# A nanobody against bacterial acylphosphatase

The nanobody covered a patch of bacterial acylphosphatase made of two helical stretches, an adjoining loop and the start of the chain. Effects on binding, like the structures behind them, were computed rather than measured and may be mistaken.

Target sequence: MQDGPRTSLQARIQGRVQGVGFRFFVLREARGLGLTGTVANRPDGSVEVKAAGGREALEELLGRLRRGPTLSRVDHVEVQWDIPLPDMSEFTIEF

Starting nanobody: QVQLQESGGGLVQPGGSLRLSCAASGTILSEYRNGWYRQAPGKERELVASILSSGYTSYAESVEGRFTISRDNVKNTLYLQMNSLKPEDTAMYYCRDYFSGSWGQGTQVTVSS

Co-folded model of the target and the binder:
């Protein structure tokens, strides 16, 4: 498939982002963009997203993460590109 | 409830053209990724073309330069313009809405001399 160069990112989202439906929001957006990966709550109150796919779809996902779902407040998004990720066939929530 | 309705398939000679349509209801195609897939007899279903919410398009190498995916956001309809058709393009063609994961019922394209 010629979907452009495949790449990956890891994002850590800080703010009022746990307990507000953020992980389900990420799951739906990532699947709708055709991305694979995971989303998890972290003990420090942040949400961690690891995603793989085409660069353009990952950039769209980032824009959506910066907005977040209606009840959230996103204060900061830290992003690392081109990280090694295991091959994943879908996007899931990790606990 | 999401519904996807493909149309526009048929029998065509090599070198001919067809335009496939996929009318969608119960989902908004412009918000996410959509794609056209095909499945030839005895083969697995393969992605042929996709379009992102941004309008960015990508194609399988076997169809690049001959096929064009597009979307009409007002009509909520996905298209595949197929030019310079070859016998190896013969397949059942399906549209897919990635948000819902839904598939249409398919439309048959047969390219025969």
């Amino acid at each position: 498939m010629q979907d452009g160069p495949r790449t990956s990112l890891q994002a850590r989202i800080q703010g009022r982002v746990q307990g507000v439906g953020f992980r389900f929001f990420v799951l739906r957006e990532a699947r709708g963009l055709g991305l694979t990966g995971t989303v998890a709550n972290r003990p420090d109150g942040s949400v961690e997203v690891k995603a793989a796919g085409g660069r353009e779809a990952l950039e769209e996902l980032l824009g959506r993460l910066r907005r977040g779902p209606t009840l959230s407040r996103v204060d900061h998004v830290e992003v690392q590109w081109d990280i090694p990720l295991p091959d994943m066939s879908e996007f899931t929530i990790e606990f | 409830q999401v519904q996807l309705q493909e149309s526009g398939g048929g029998l065509v000679q090599p070198g001919g053209s067809l335009r496939l349509s996929c009318a969608a209801s119960g989902t908004i195609l412009s918000e996410y990724r959509n794609g056209w897939y095909r499945q030839a007899p005895g083969k697995e279903r393969e992605l042929v073309a996709s379009i992102l919410s941004s309008g960015y398009t990508s194609y399988a190498e076997s169809v690049e330069g001959r096929f064009t995916i597009s979307r009409d956001n007002v009509k909520n309809t996905l298209y595949l313009q197929m030019n310079s058709l070859k016998p190896e393009d013969t397949a059942m063609y399906y549209c897919r809405d990635y948000f819902s994961g839904s598939w249409g019922q398919g439309t048959q394209v047969t390219v025969s001399s």

Numbering runs sequentially along each chain, without an antibody scheme. On the target, one helical stretch ran from Arg28 to Leu33, followed by Gly34, and the other presented Glu56, Ala57, Glu60 and Arg64. Met1 through Gly4 completed the site. Each variant was made from the working design, the best so far, and compared with it.

## CDR1 against the target's helix and Asp3

The first swap was Arg33→Ala in CDR1. The arginine had formed a salt bridge with target Asp3, a backbone-to-backbone hydrogen bond with Gly32 and a hydrogen bond to the backbone of Leu33, against which it also rested. Predicted binding after the swap was far weaker, and no reliable complex emerged. Alanine probably lacked the reach and charge to engage Asp3.

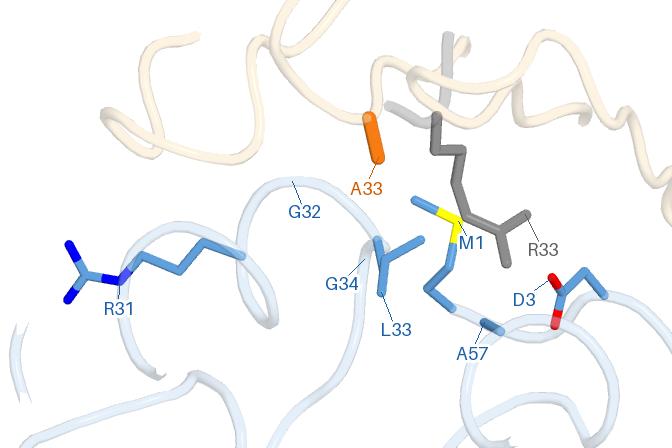
Arg33→Ala near target Asp3, Gly32 and Leu33, with the old side chain gray, the new one orange and target residues blue. Only one of the repeated predictions is pictured each time, with dashes for its possible hydrogen bonds; the text counts only contacts that most of the models share.

Next door, Tyr32→Glu replaced a ring that lay against target Glu29 and Gly32 and hydrogen-bonded to Glu29. The model said this greatly weakened the interface, leaving the binder's position uncertain. The swap removed those contacts and may have set one negative charge against another.

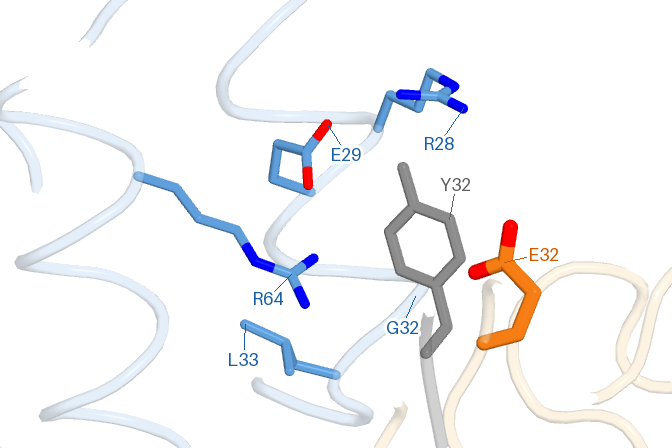
Tyr32→Glu near target Glu29 and Gly32.

Arg33→Phe put an aromatic ring in place of the side chain linking target Asp3 and Leu33. Bearing it, the binder was predicted to bind much less strongly, with no dependable placement. Hydrophobic bulk apparently could not stand in for the salt bridge.

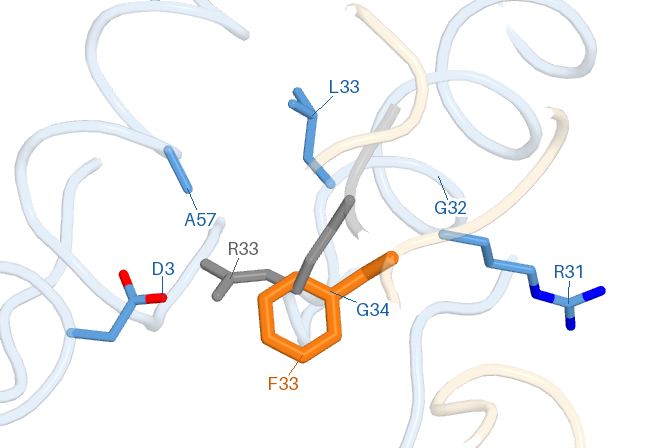
Arg33→Phe near target Asp3, Gly32 and Leu33.

## CDR2 along the edge of the site

Ser58→Gln lengthened a CDR2 residue that touched and hydrogen-bonded to target Asp3. Under this swap, computed affinity hardly moved. Glutamine stayed against Asp3 and bonded to the backbones of Asp3 and Gly4, while binder Arg33 gained packing on Asp3 and Phe99 on target Gly32. One polar arrangement seemed to have been traded for an equivalent one, and the serine was kept.

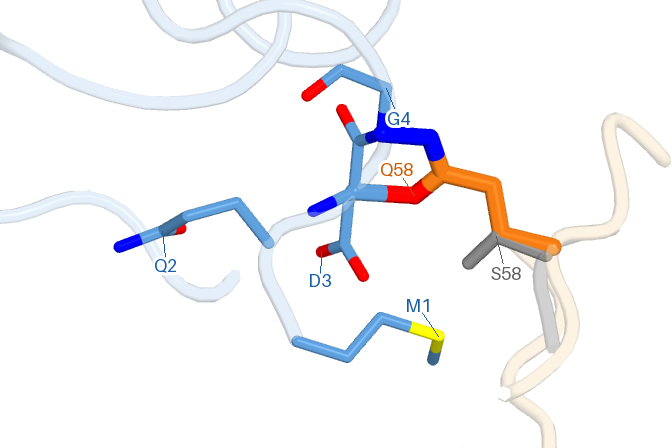
Ser58→Gln near target Asp3 and Gly4.

Tyr59→Gln changed a CDR2 residue that only grazed target Met1 and Gln2. Predicted binding afterward was about the same. Glutamine brushed Met1, and binder Leu52 picked up contact with Asp3. The position was probably too peripheral to matter much, and the swap was not carried forward.

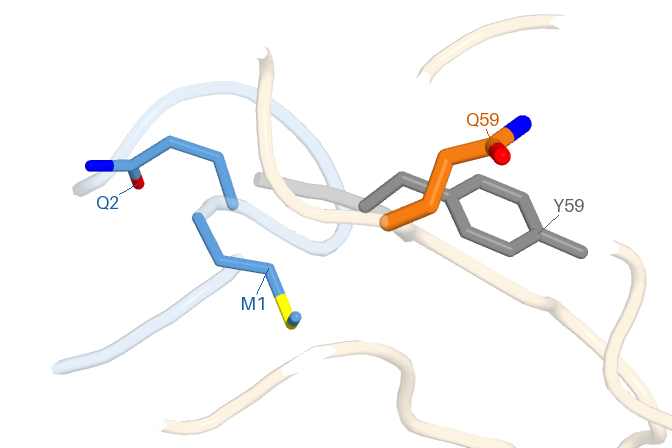
Tyr59→Gln near target Met1 and Gln2.

Ser54→Thr added a methyl group to a CDR2 residue in faint contact with target Glu60. In the model, this left the interface essentially intact. Threonine met Glu60 just as lightly, and binder Arg33 settled against Asp3. The methyl apparently added little, so the working design stayed as it was.

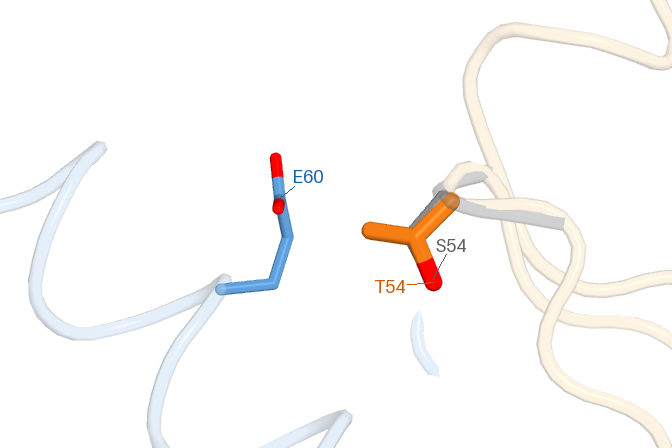
Ser54→Thr near target Glu60.

## CDR1 and CDR3 around the target's Gly32

Tyr32→Leu exchanged the CDR1 ring that covered target Glu29 and Gly32 for a branched hydrocarbon. With leucine there, the binder was expected to bind far less strongly and could not be placed with confidence. A likely cause was that the hydrogen bond to Glu29 went with nothing to replace it.

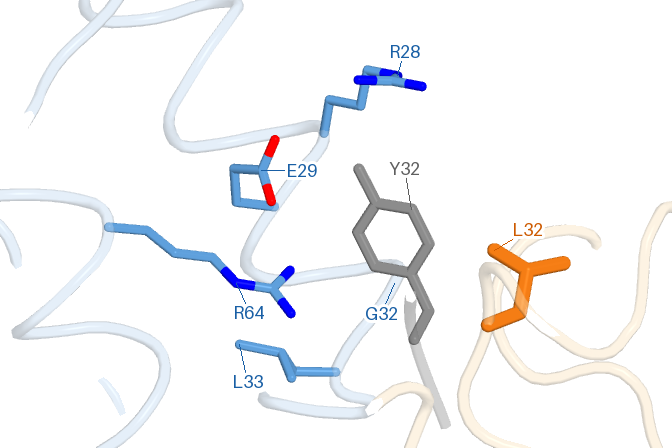
Tyr32→Leu near target Glu29 and Gly32.

Arg33→Gln substituted a neutral amide for the salt-bridge partner of target Asp3. Computed affinity fell steeply, and no convincing complex formed. Glutamine can donate hydrogen bonds, so its shorter reach and lack of charge were the more plausible problems.

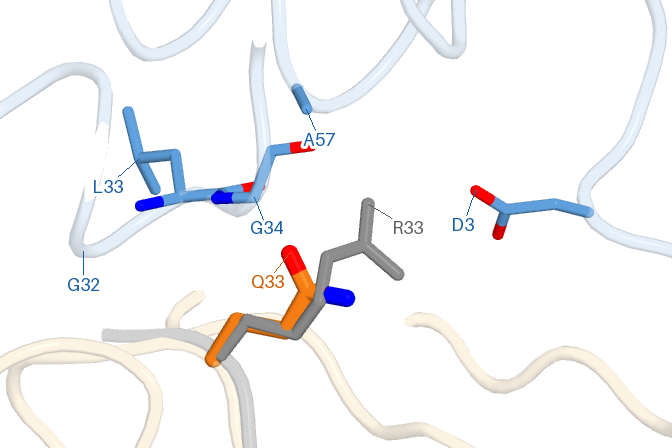
Arg33→Gln laid onto the earlier design's pose, near target Asp3, Gly32 and Leu33.

In CDR3, Tyr98→Leu replaced a ring resting on target Gly32 and Gly34. Predicted binding was much weaker, with the binding mode unresolved. Glycines expose their backbone, which a broad, flat tyrosine may have covered better than leucine could.

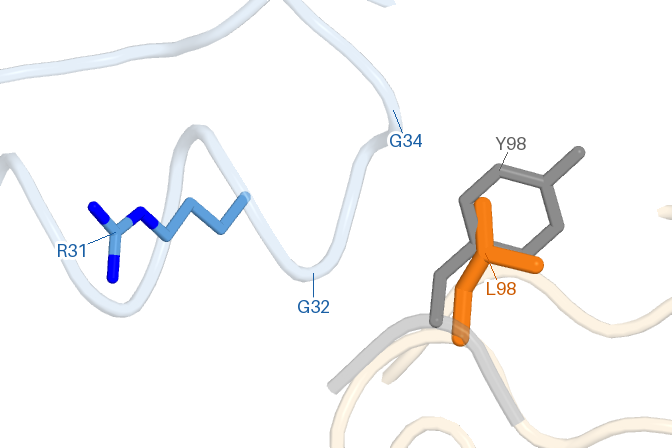
Tyr98→Leu near target Gly32 and Gly34.

## Contacts with Asp3 and the flanking helices

Ser50→Pro altered a CDR2 residue that made only marginal contact with target Asp3. The model said the swap severely weakened the interface, and it found no trustworthy arrangement. So slight a contact did not explain this. Proline, which restricts the backbone and lacks an amide hydrogen, may have distorted the binder locally.

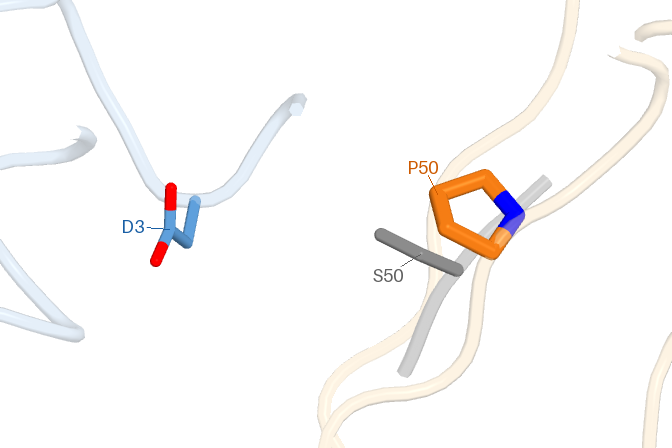
Ser50→Pro near target Asp3.

One variant combined Tyr56→His in CDR2 with Tyr98→Phe in CDR3. The first tyrosine had leaned on target Glu56, the second on Gly32 and Gly34. Bearing both swaps, the binder was predicted to bind far less strongly, with no well-defined pose. The smaller ring at 56, the missing hydroxyl at 98, or both could have been responsible.

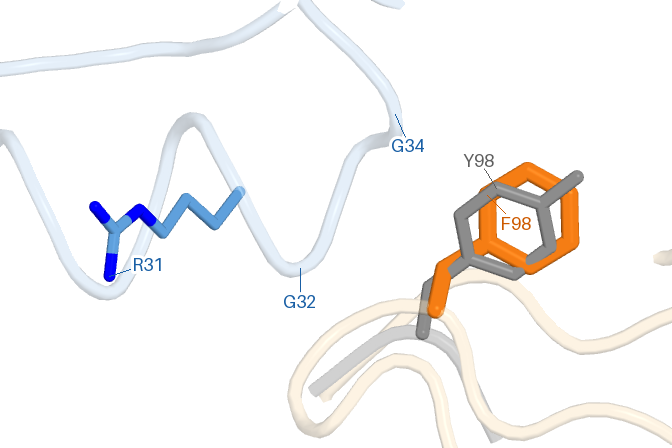
Tyr98→Phe near target Gly32 and Gly34.

Arg33→Lys changed the basic group at the CDR1 position that engaged target Asp3, Gly32 and Leu33. Under this swap, computed affinity moved upward, and the variant became the working design. Lysine kept the Asp3 salt bridge and the backbone bond with Gly32, and packed against both Asp3 and Leu33, though the hydrogen bond to Leu33 disappeared. Binder Ser50 gained a hydrogen bond to Asp3 and Leu52 closed against it, while Ser58 no longer rested there.

Of the residues tried at 33, only the positively charged ones supported a credible complex. Lysine's slimmer tip may also have let its neighbors gather around Asp3.

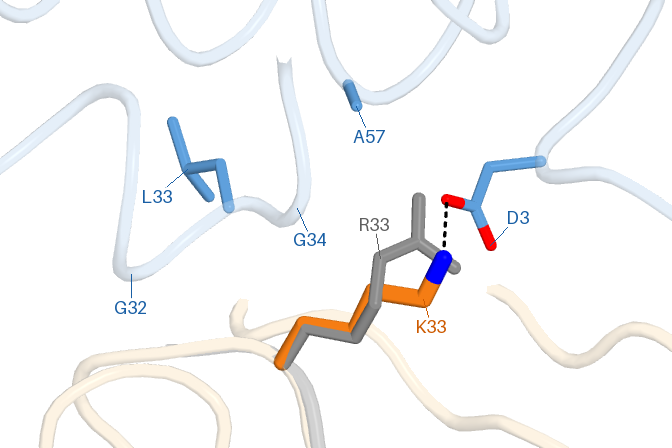
Arg33→Lys near target Asp3, Gly32 and Leu33.

Glu31→Leu in CDR1 came together with Ser58→Asp in CDR2. Glu31 had hydrogen-bonded through its backbone to target Arg64, while Ser58 by then touched Met1 and bonded to the backbone of Gln2. Predicted binding after the pair was far weaker, and the binder's location became uncertain. Repulsion between the new aspartate and target Asp3 was one plausible cause, although this variant could not separate the two swaps.

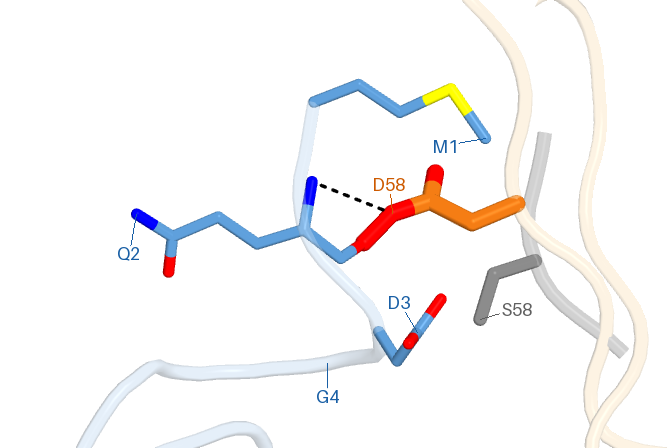
Ser58→Asp near target Met1, Gln2 and Asp3.

## CDR1 and CDR3 near Glu29 and Arg64

Tyr32→Gly in CDR1 was paired with Phe99→Tyr in CDR3. Tyr32 had covered target Glu29 and Gly32 and hydrogen-bonded to Glu29, and Phe99 had rested on Arg28. The model said the pair strengthened the interface, and both swaps joined Lys33 in the working design. The new glycine only skimmed target Gly32, but Tyr99 lay across Arg28, Glu29 and Gly32 and hydrogen-bonded to the first two. Binder Leu52 also reached Glu60.

Tyr99 appeared to have taken over the old tyrosine's job, perhaps using space the glycine freed. That would fit the poor predictions for glutamate and leucine at 32, where no replacement hydroxyl was supplied. Neither swap was tried alone, so the credit belonged to the pair.

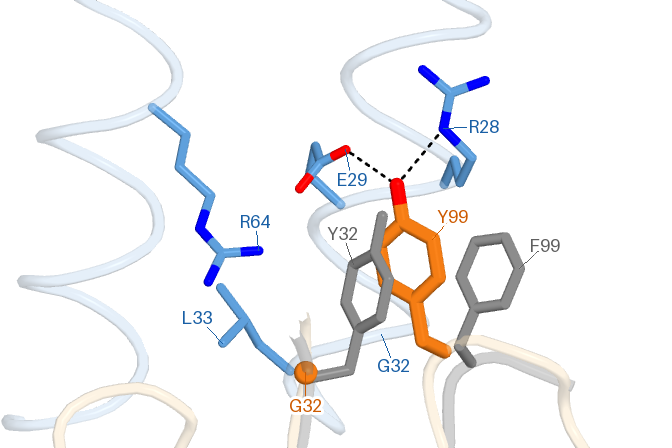
Tyr32→Gly and Phe99→Tyr near target Arg28, Glu29 and Gly32.

Glu31→Leu was then made by itself, at the CDR1 residue whose backbone bonded to target Arg64. Bearing this swap, the binder was predicted to bind more strongly, and the leucine was carried forward. The backbone bond persisted and the side chain gained no partner, so the contacts did not explain the improvement. The result cast suspicion on Ser58→Asp in the earlier pairing, though positions 32 and 99 had changed in between.

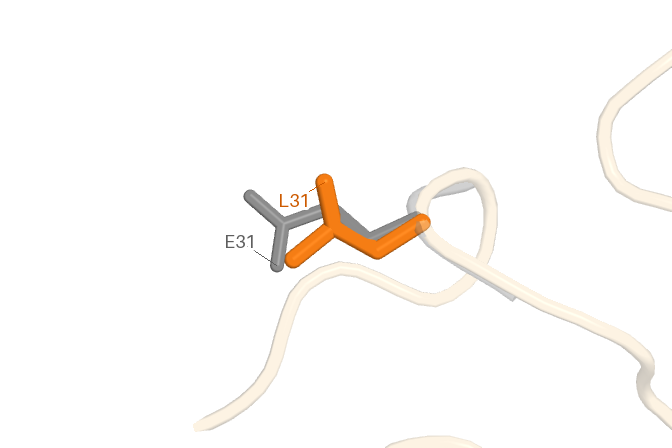
Glu31→Leu, with no target residue close enough to be drawn.

## CDR2 between Asp3 and the Glu56 helix

Leu52→Val shortened a CDR2 side chain nestled among target Asp3, Glu56, Ala57 and Glu60. Computed affinity dropped sharply, and the complex could no longer be modelled reliably. Valine, shorter and branched nearer the backbone, probably could not span the gap between Asp3 and the helix. The leucine stayed.

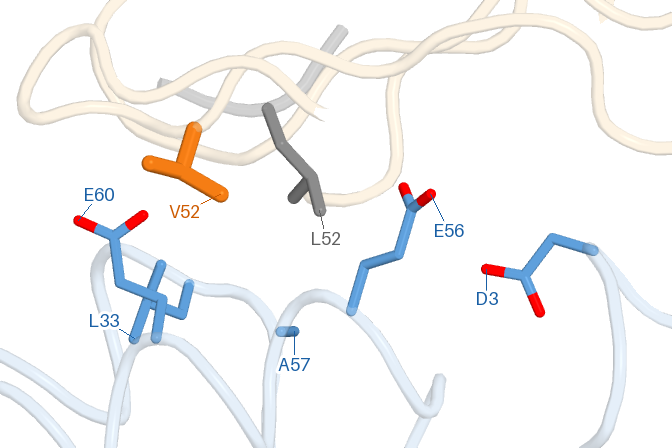
Leu52→Val near target Asp3, Glu56, Ala57 and Glu60.

## What this target wants from a binder

The best design overall carried Glu31→Leu, Tyr32→Gly, Arg33→Lys and Phe99→Tyr. It was predicted to bind far better than the starting nanobody, with a confidently modelled interface.

Final nanobody: QVQLQESGGGLVQPGGSLRLSCAASGTILSLGKNGWYRQAPGKERELVASILSSGYTSYAESVEGRFTISRDNVKNTLYLQMNSLKPEDTAMYYCRDYYSGSWGQGTQVTVSS

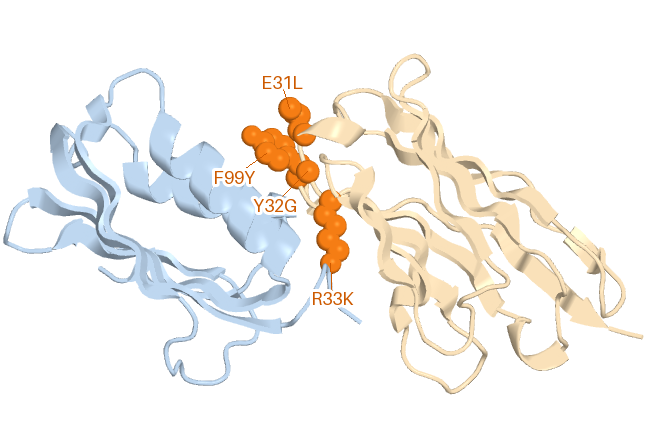
The whole final complex, with the target pale blue, the binder pale orange and the side chains that differ from the start as orange spheres.

The predictions favored a positive charge at binder position 33, preferably lysine, facing target Asp3, with Ser50 supplying a hydrogen bond alongside. They favored leucine at 52 to bridge Asp3 and the Glu56 helix, and tyrosine at 98 over target Gly32 and Gly34. Every design with a credible complex also offered a tyrosine to target Glu29, either from 32 or, better, from 99 with glycine at 32. Leucine was preferred to glutamate at 31, for reasons that remained unclear.

Around this core, the final model had binder Ser53 and Ser54 hydrogen-bonding to target Glu60, Ser53 also to Arg64, Tyr56 against Asp3, Gly4 and Glu56, and framework Leu47 on Met1. The neutral polar swaps tried at 54, 58 and 59 made little predicted difference.

The predictions argued against a neutral residue at 33, proline at 50, valine at 52, leucine at 98, and removing the tyrosine partner of Glu29 without a substitute. More tentatively, since these were seen only in paired swaps, they discouraged aspartate at 58 and the combination of His56 with Phe98.